The surface of this target, a cold-shock protein from Myxococcia, poses a problem of mixed chemistry. Its strands display aromatic and aliphatic side chains, with acids and arginines close around them. A binder has to cover the greasy parts while giving any charge it takes out of water a suitable partner.

The target sequence is: MTPNELREGDRVAFTIGRSTFHARVIEDRGHIGVGGRQIVRIELLPDDDAGDEPRRFEMPPEDLTREQTAA

The starting design, a helical minibinder of 87 residues, is: SPFGFSEKFLDRVKEKVKESPSFKKLLKKFDVMPERDIISALKRLHSLLVKNGISEDEVDKMIEKLLRKDGTSKIKEFFKYLKDVVN

Folding the sequences together gives this model.
Amino acid sequence: MTPNELREGDRVAFTIGRSTFHARVIEDRGHIGVGGRQIVRIELLPDDDAGDEPRRFEMPPEDLTREQTAA
Amino acid sequence: SPFGFSEKFLDRVKEKVKESPSFKKLLKKFDVMPERDIISALKRLHSLLVKNGISEDEVDKMIEKLLRKDGTSKIKEFFKYLKDVVN
Repeated sequence: MTPNELREGDRVAFTIGRSTFHARVIEDRGHIGVGGRQIVRIELLPDDDAGDEPRRFEMPPEDLTREQTAA
Repeated sequence: SPFGFSEKFLDRVKEKVKESPSFKKLLKKFDVMPERDIISALKRLHSLLVKNGISEDEVDKMIEKLLRKDGTSKIKEFFKYLKDVVN
């Protein structure tokens, strides 16, 4: 699936190895990426043991999976 | 150590990082690390450590700590720490 555009507030996920990380889009940076790709800033959702620092990263949508709201 | 990993695990990571040109190349890229490169750098580090024989379970736990508990500043510090080991 080629998601169109991600929007601020969207829930997304990505994987590294066997671990899945859940995040929220906190900013649409626009189409500033390589080849005119969208770049979004995401923030990982809180974890029980998380420190005080926000975990914020920039990623293109093709590295993210939009999570659907359970119906 | 200031990263909270076991000394035994960290020693193994440092040993592998010293041995391979692939780690040196990866670590040189992170002298300048914008926010968009952090996740890809962690993916590459994960892949290289597992390829070089460190338990995938232990590497997964390392990545989880860095992202879930530590955050951007500590991740950058960890890469700098590894870079200093290879220099």

All structures here are predicted, and every verdict on binding is computed from them rather than measured.

At the start, the binder works mainly through helices 3 and 4. Its Ile39, Ile63 and Leu67 lie across a hydrophobic patch formed by the target's Phe14, Ile16, Phe21, Phe57 and Met59, with charged binder residues around the rim. Each variant makes one edit to the best design so far, initially this starting design.

By the model's reckoning, the R12K variant is as good a binder as the starting design. Position 12 lies in helix 1, where neither arginine nor lysine makes steady contact with the target. The swap conserves the positive charge, and it is not carried forward.

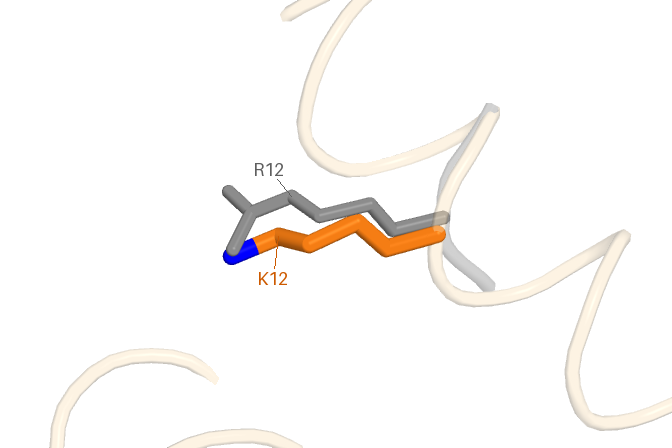
R12K, with no target residue near enough to draw; close-ups show the old side chain in gray, the new one in orange and target residues in blue. Only one of the repeated predictions is pictured each time, with dashes for its possible hydrogen bonds; the text counts only contacts that most of the models share.

The R36Y variant should bind the target more tightly than the starting design. In helix 3, Arg36 packs against the target's Glu58 and forms a salt bridge with it. Tyrosine gives up the bridge but keeps the packing, spreads onto the target's Gly33, Arg37, Ile39, Met59 and Pro60, and hydrogen bonds to the backbone of Val34. Next door, the binder's Asp37 gains a salt bridge with the target's Arg37.

The likely lesson is that a broad ring with a polar tip suits this spot: it can cover nonpolar surface and still satisfy a backbone group, whereas an exposed salt bridge must compete with water. This variant becomes the best design so far.

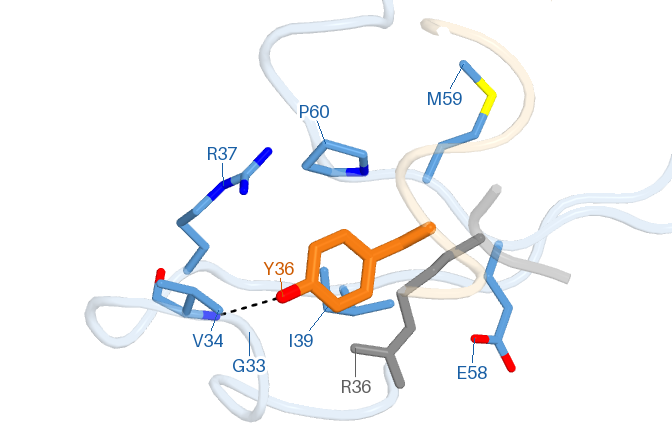
R36Y, with the target's Gly33, Val34, Arg37, Ile39, Glu58, Met59 and Pro60.

When you put K43R into the binder, predicted affinity holds. Lys43, in helix 3, lies against the target's Ile16, while arginine instead hydrogen bonds to the backbone of Thr15. One modest interaction seems to pay for the other, and lysine stays.

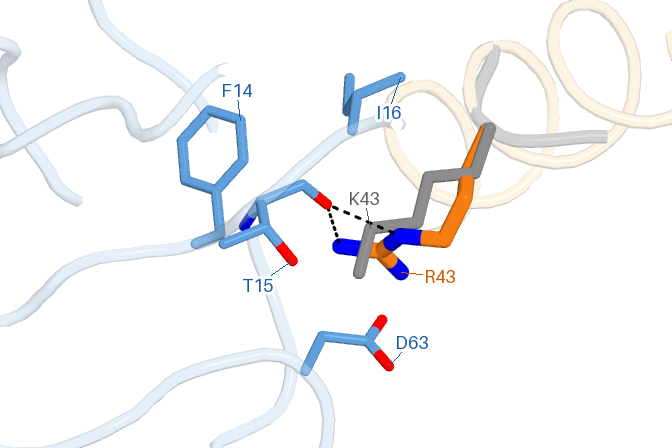
K43R, with the target's Phe14, Thr15, Ile16 and Asp63.

For K69I, modelled binding is unchanged relative to the best design so far. Both side chains at this helix 4 position only graze the target's Arg55. A hydrophobic residue earns little unless it has a surface to cover, which may be why isoleucine adds nothing. The edit is set aside.

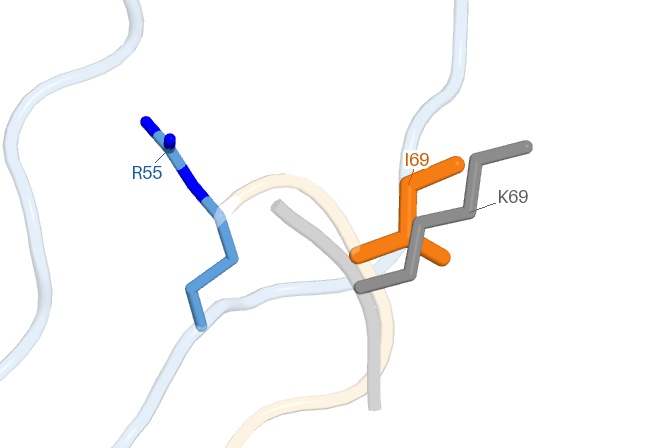
K69I, beside the target's Arg55.

One would expect the K43M variant to bind just as tightly as the best design so far. Methionine keeps lysine's contact with the target's Ile16 and also reaches Phe14. That looks like a good chemical match, yet it brings no predicted gain and is not kept. With lysine, arginine and methionine level, position 43 appears to accept long side chains with or without charge.

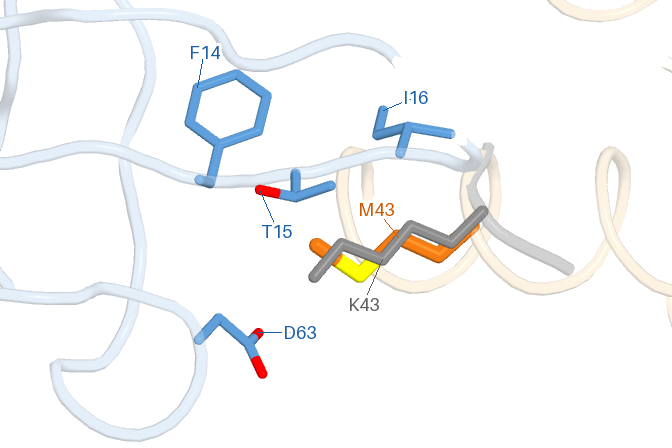
K43M, with the target's Phe14, Thr15, Ile16 and Asp63.

If G71Y is applied to the binder, binding is predicted to go down. Gly71 sits in the loop after helix 4 and brushes the target's Arg56 and Phe57. Tyrosine finds no steady contact there, and the binder's Thr72 comes away from Phe57. Glycine allows backbone angles and close approaches that larger residues cannot, so the ring may disturb the loop while offering nothing in return. Glycine stays.

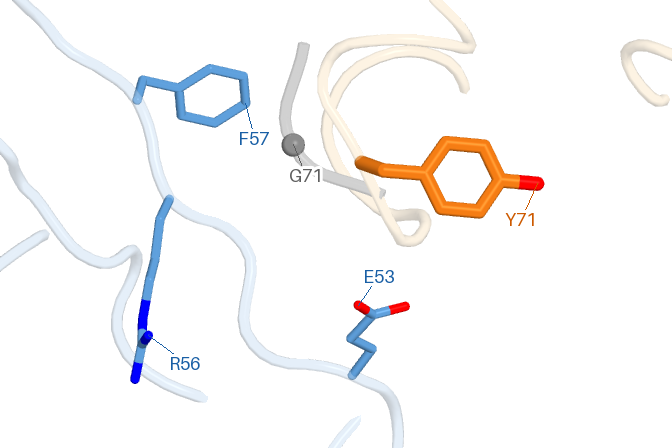
G71Y, with the target's Glu53, Arg56 and Phe57.

The model rates the V32K variant as good a binder as the best design so far. Neither valine nor lysine at this helix 2 position touches the target consistently, so the added charge apparently has nothing to act on. The edit is dropped.

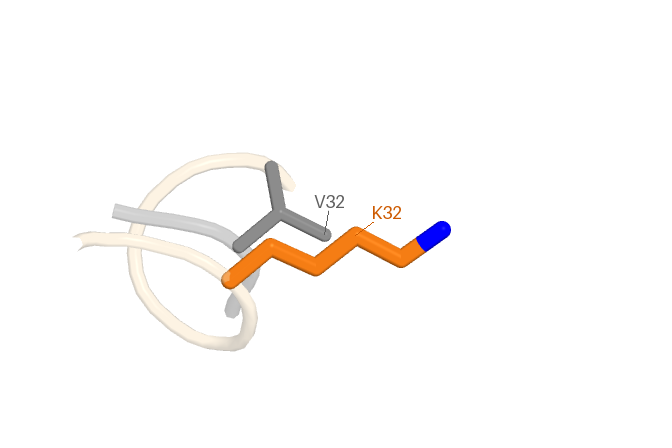
V32K, with no target residue close enough to appear.

The H46N variant should bind the target as well as the best design so far. His46, in helix 3, rests on the target's Ile16 and Gly17, and the smaller asparagine retains only Ile16. The binder's Glu64 also loses its hydrogen bond to the target's Ser19. Neither lost contact seems essential in this setting, but with nothing gained, histidine remains.

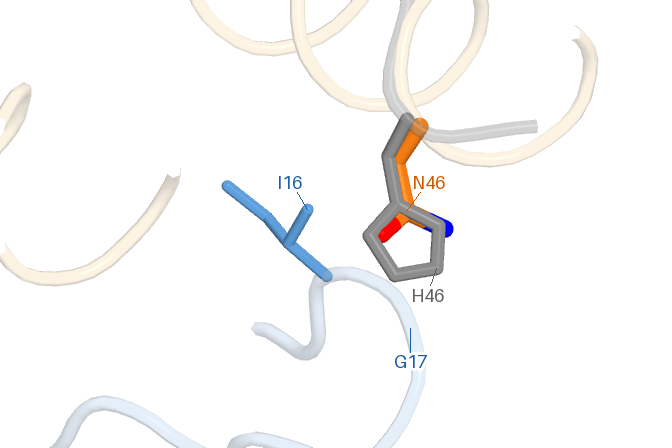
H46N, with the target's Ile16 and Gly17.

When you put L42K into the binder, computed affinity falls. Leu42, in helix 3, packs against the target's Ile16, which lysine hardly reaches. The binder's Thr72 also loses touch with the target's Phe57, and new contacts from the binder's Glu64 and Arg68 do not make up the difference. Plausibly, a charge is costly so near the hydrophobic patch, or leucine helps hold the binder's own helices in place. The edit is rejected.

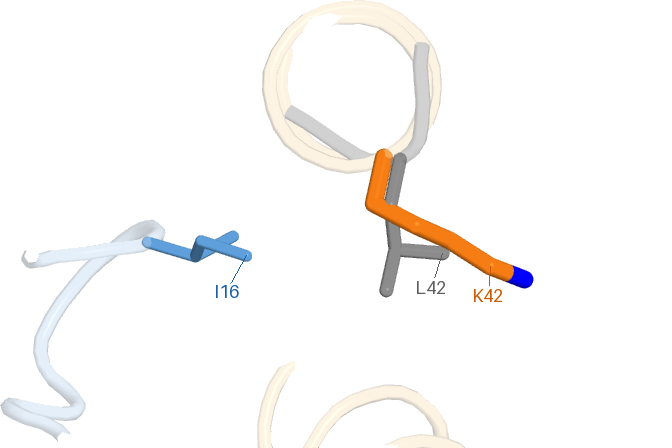
L42K, beside the target's Ile16.

With D57E, predicted binding persists at the level of the best design so far. Asp57, in helix 4, forms a salt bridge with the target's Arg18, whereas the longer glutamate makes only glancing contact. The binder's Glu56 loses its bridge to Arg18 as well. These ion pairs seem to be worth little on balance, and the edit is not adopted.

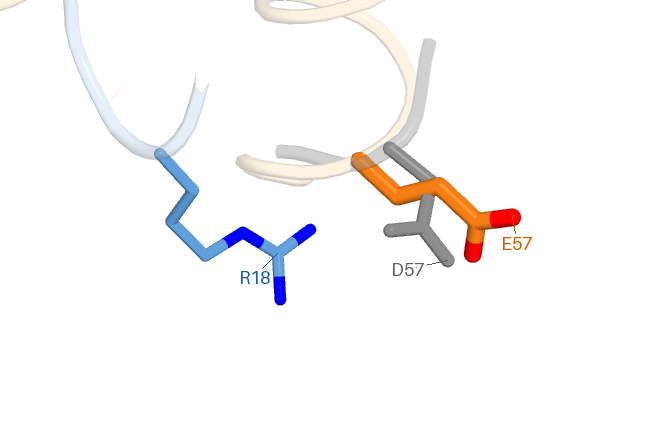
D57E, beside the target's Arg18.

One would expect the E56Q variant to bind more tightly than the best design so far. Glu56, in helix 4, both packs against the target's Arg18 and forms a salt bridge with it. Glutamine has nearly the same shape and keeps the packing without the charge. Elsewhere, the binder's Glu64 settles against the target's Ser19, while its Leu42 and Thr72 lose their contacts with Ile16 and Phe57.

These shifts do not clearly explain the gain. One possibility is that the binder, with Asp57 and Asp60 nearby, has more acid here than a single arginine can repay, and a neutral side chain is cheaper to take out of water. This variant, carrying both R36Y and E56Q, becomes the best design so far.

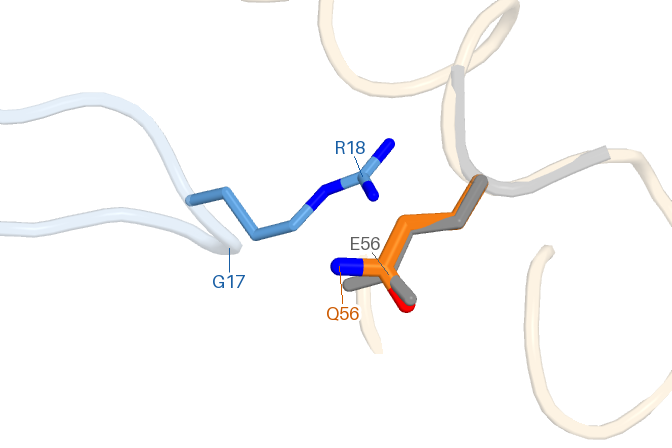
E56Q, with the target's Gly17 and Arg18.

If E64K is applied, modelled binding goes down. Glu64, in helix 4, hydrogen bonds to the target's Ser19 and packs against Ser19 and Phe21, although it lies near the like-charged Asp47. Lysine removes that repulsion but keeps only the Phe21 contact, and the binder's Arg68 loses its hold on the target's Thr20 and Phe21. Since H46N shed the Ser19 hydrogen bond at no predicted cost, the wider loosening along this strand is the likelier cause. Glutamate stays.

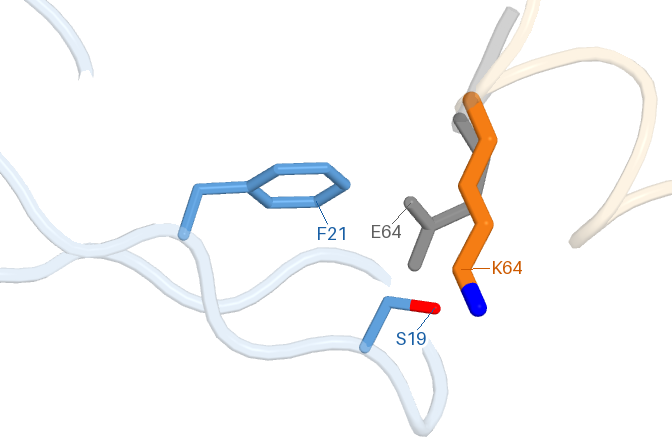
E64K, with the target's Ser19 and Phe21.

By the model's reckoning, the D57S variant matches the best design so far. Serine gives up the salt bridge to the target's Arg18 and scarcely touches that residue. The binder's Asp37 also loses its bridge to the target's Arg37. As with D57E, ion pairing at position 57 looks dispensable, though removing it brings no benefit, so aspartate is retained.

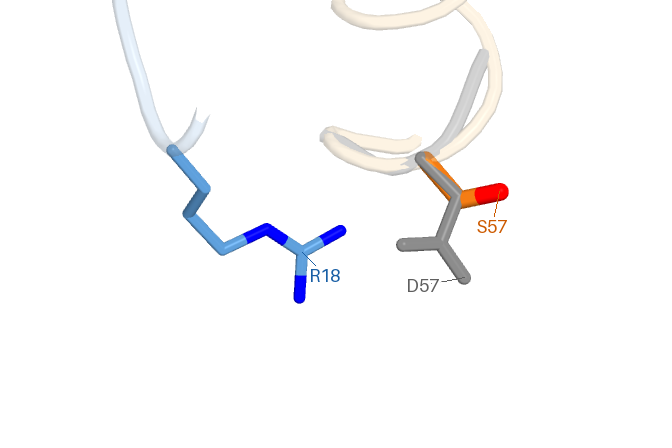
D57S, beside the target's Arg18.

The R68K variant should bind as well as the best design so far. Arg68, in helix 4, packs against the target's Phe21 and Asp47, forms a salt bridge with Asp47 and hydrogen bonds to the backbone of Thr20. Lysine preserves all but that hydrogen bond. A long chain with a positive tip appears sufficient, and the edit is not taken up.

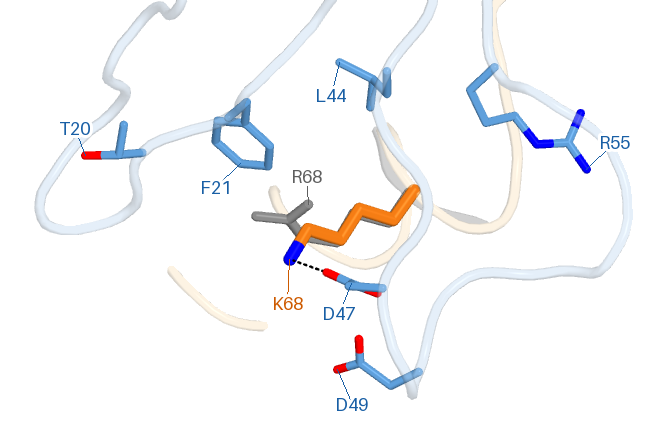
R68K, with the target's Thr20, Phe21, Leu44, Asp47, Asp49 and Arg55.

When you put R12K into the binder again, now alongside Tyr36 and Gln56, predicted affinity holds. This helix 1 position still has no steady contact with the target, and arginine remains.

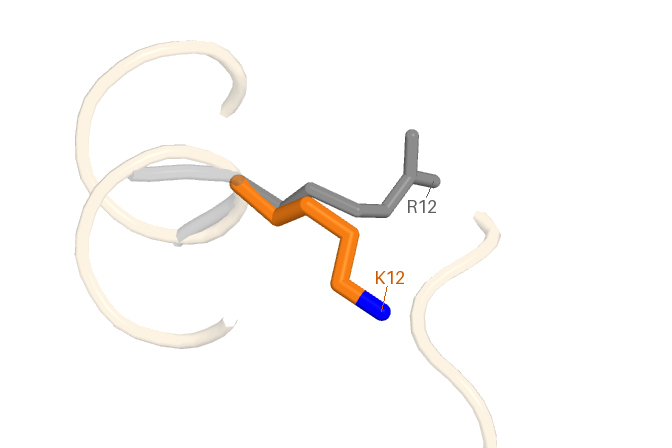
R12K in the updated design, with no target residue within drawing range.

For K24R, computed binding stays level with the best design so far. This exchange of basic residues lies in helix 2, where neither engages the target. The salt bridge from the binder's Asp37 to the target's Arg37 disappears without apparent cost, again suggesting that it is minor. Lysine stays.

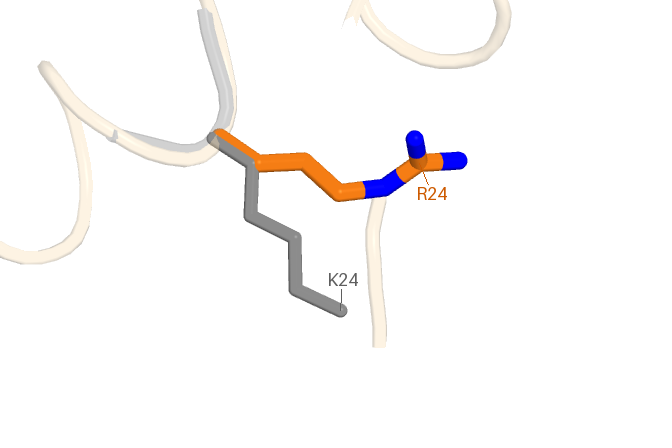
K24R, with no target residue near enough to show.

One would expect the Q56L variant to bind just as tightly as the best design so far. Leucine lies against the target's Arg18 as glutamine does. Because leucine has no amide, the tie suggests that this position favors uncharged packing and needs no side-chain hydrogen bond. Glutamine is retained.

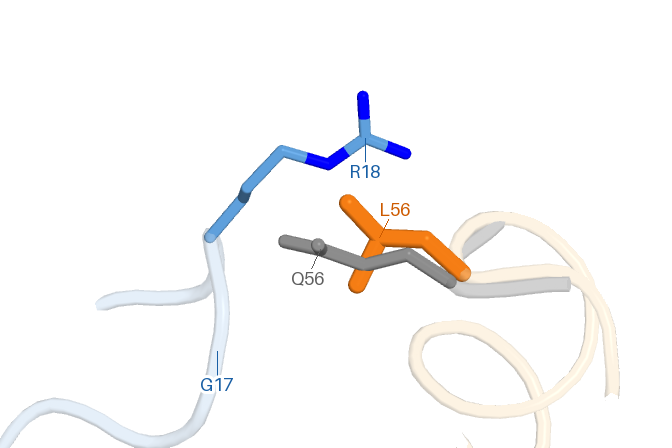
Q56L, with the target's Gly17 and Arg18.

If E35Y is applied to the binder, binding is predicted to drop. Glu35, in helix 3, sits near the target's Glu58, and tyrosine removes that pairing of like charges and packs against the target's Val34. However, the binder's Tyr36 loses its hydrogen bond to Val34 and its packing on the target's Gly33 and Ile39. The new ring seems to compete with its neighbor for the same loop, displacing better contacts than it makes. The edit is rejected.

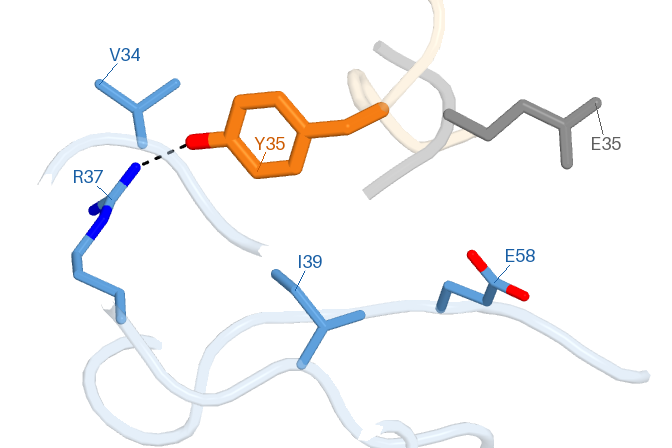
E35Y, with the target's Val34, Arg37, Ile39 and Glu58.

The best design overall is therefore the starting design with R36Y and E56Q. It is predicted to bind far better than the start, and its interface is modelled with confidence.

Its sequence is: SPFGFSEKFLDRVKEKVKESPSFKKLLKKFDVMPEYDIISALKRLHSLLVKNGISQDEVDKMIEKLLRKDGTSKIKEFFKYLKDVVN

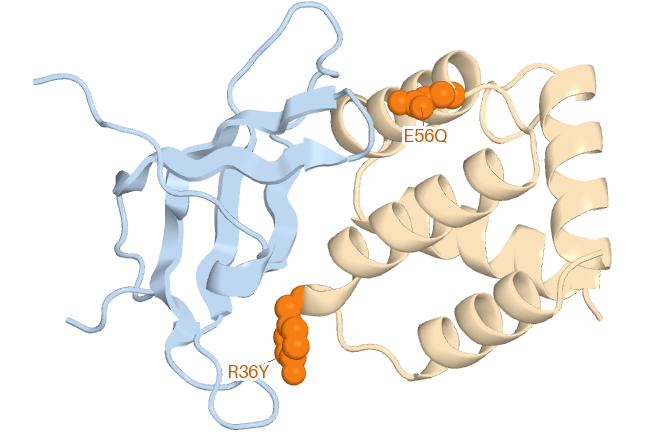
The final complex, with the target in pale blue, the binder in pale orange and the side chains that differ from the start as orange spheres.

The predictions favor a binder that covers the target's Phe14, Ile16, Phe21, Phe57 and Met59 with aliphatic side chains. The binder's Ile39, Ile63 and Leu67 do this at both start and finish, although no edit tests them. Beside that patch, binder position 36 favors tyrosine, which packs against the target's Gly33, Ile39 and Glu58 and hydrogen bonds to the Val34 backbone. Position 56 favors a neutral residue, glutamine or leucine, against the target's Arg18. Position 64 prefers glutamate to lysine beside the target's Ser19 and Phe21, and position 68 takes either arginine or lysine toward its Asp47. Positions 43, 46, 57 and 69 tolerate the replacements tried, as do the sites in helices 1 and 2.

The predictions argue against lysine in place of the binder's Leu42, a bulky ring in place of its Gly71, and a second tyrosine next to its Tyr36. They also caution against designing by charge alone: both predicted gains give up a salt bridge, and two edits that remove a pairing of like charges fare worse. On this surface, the predictions reward side chains that pack well and leave their neighbors' packing intact.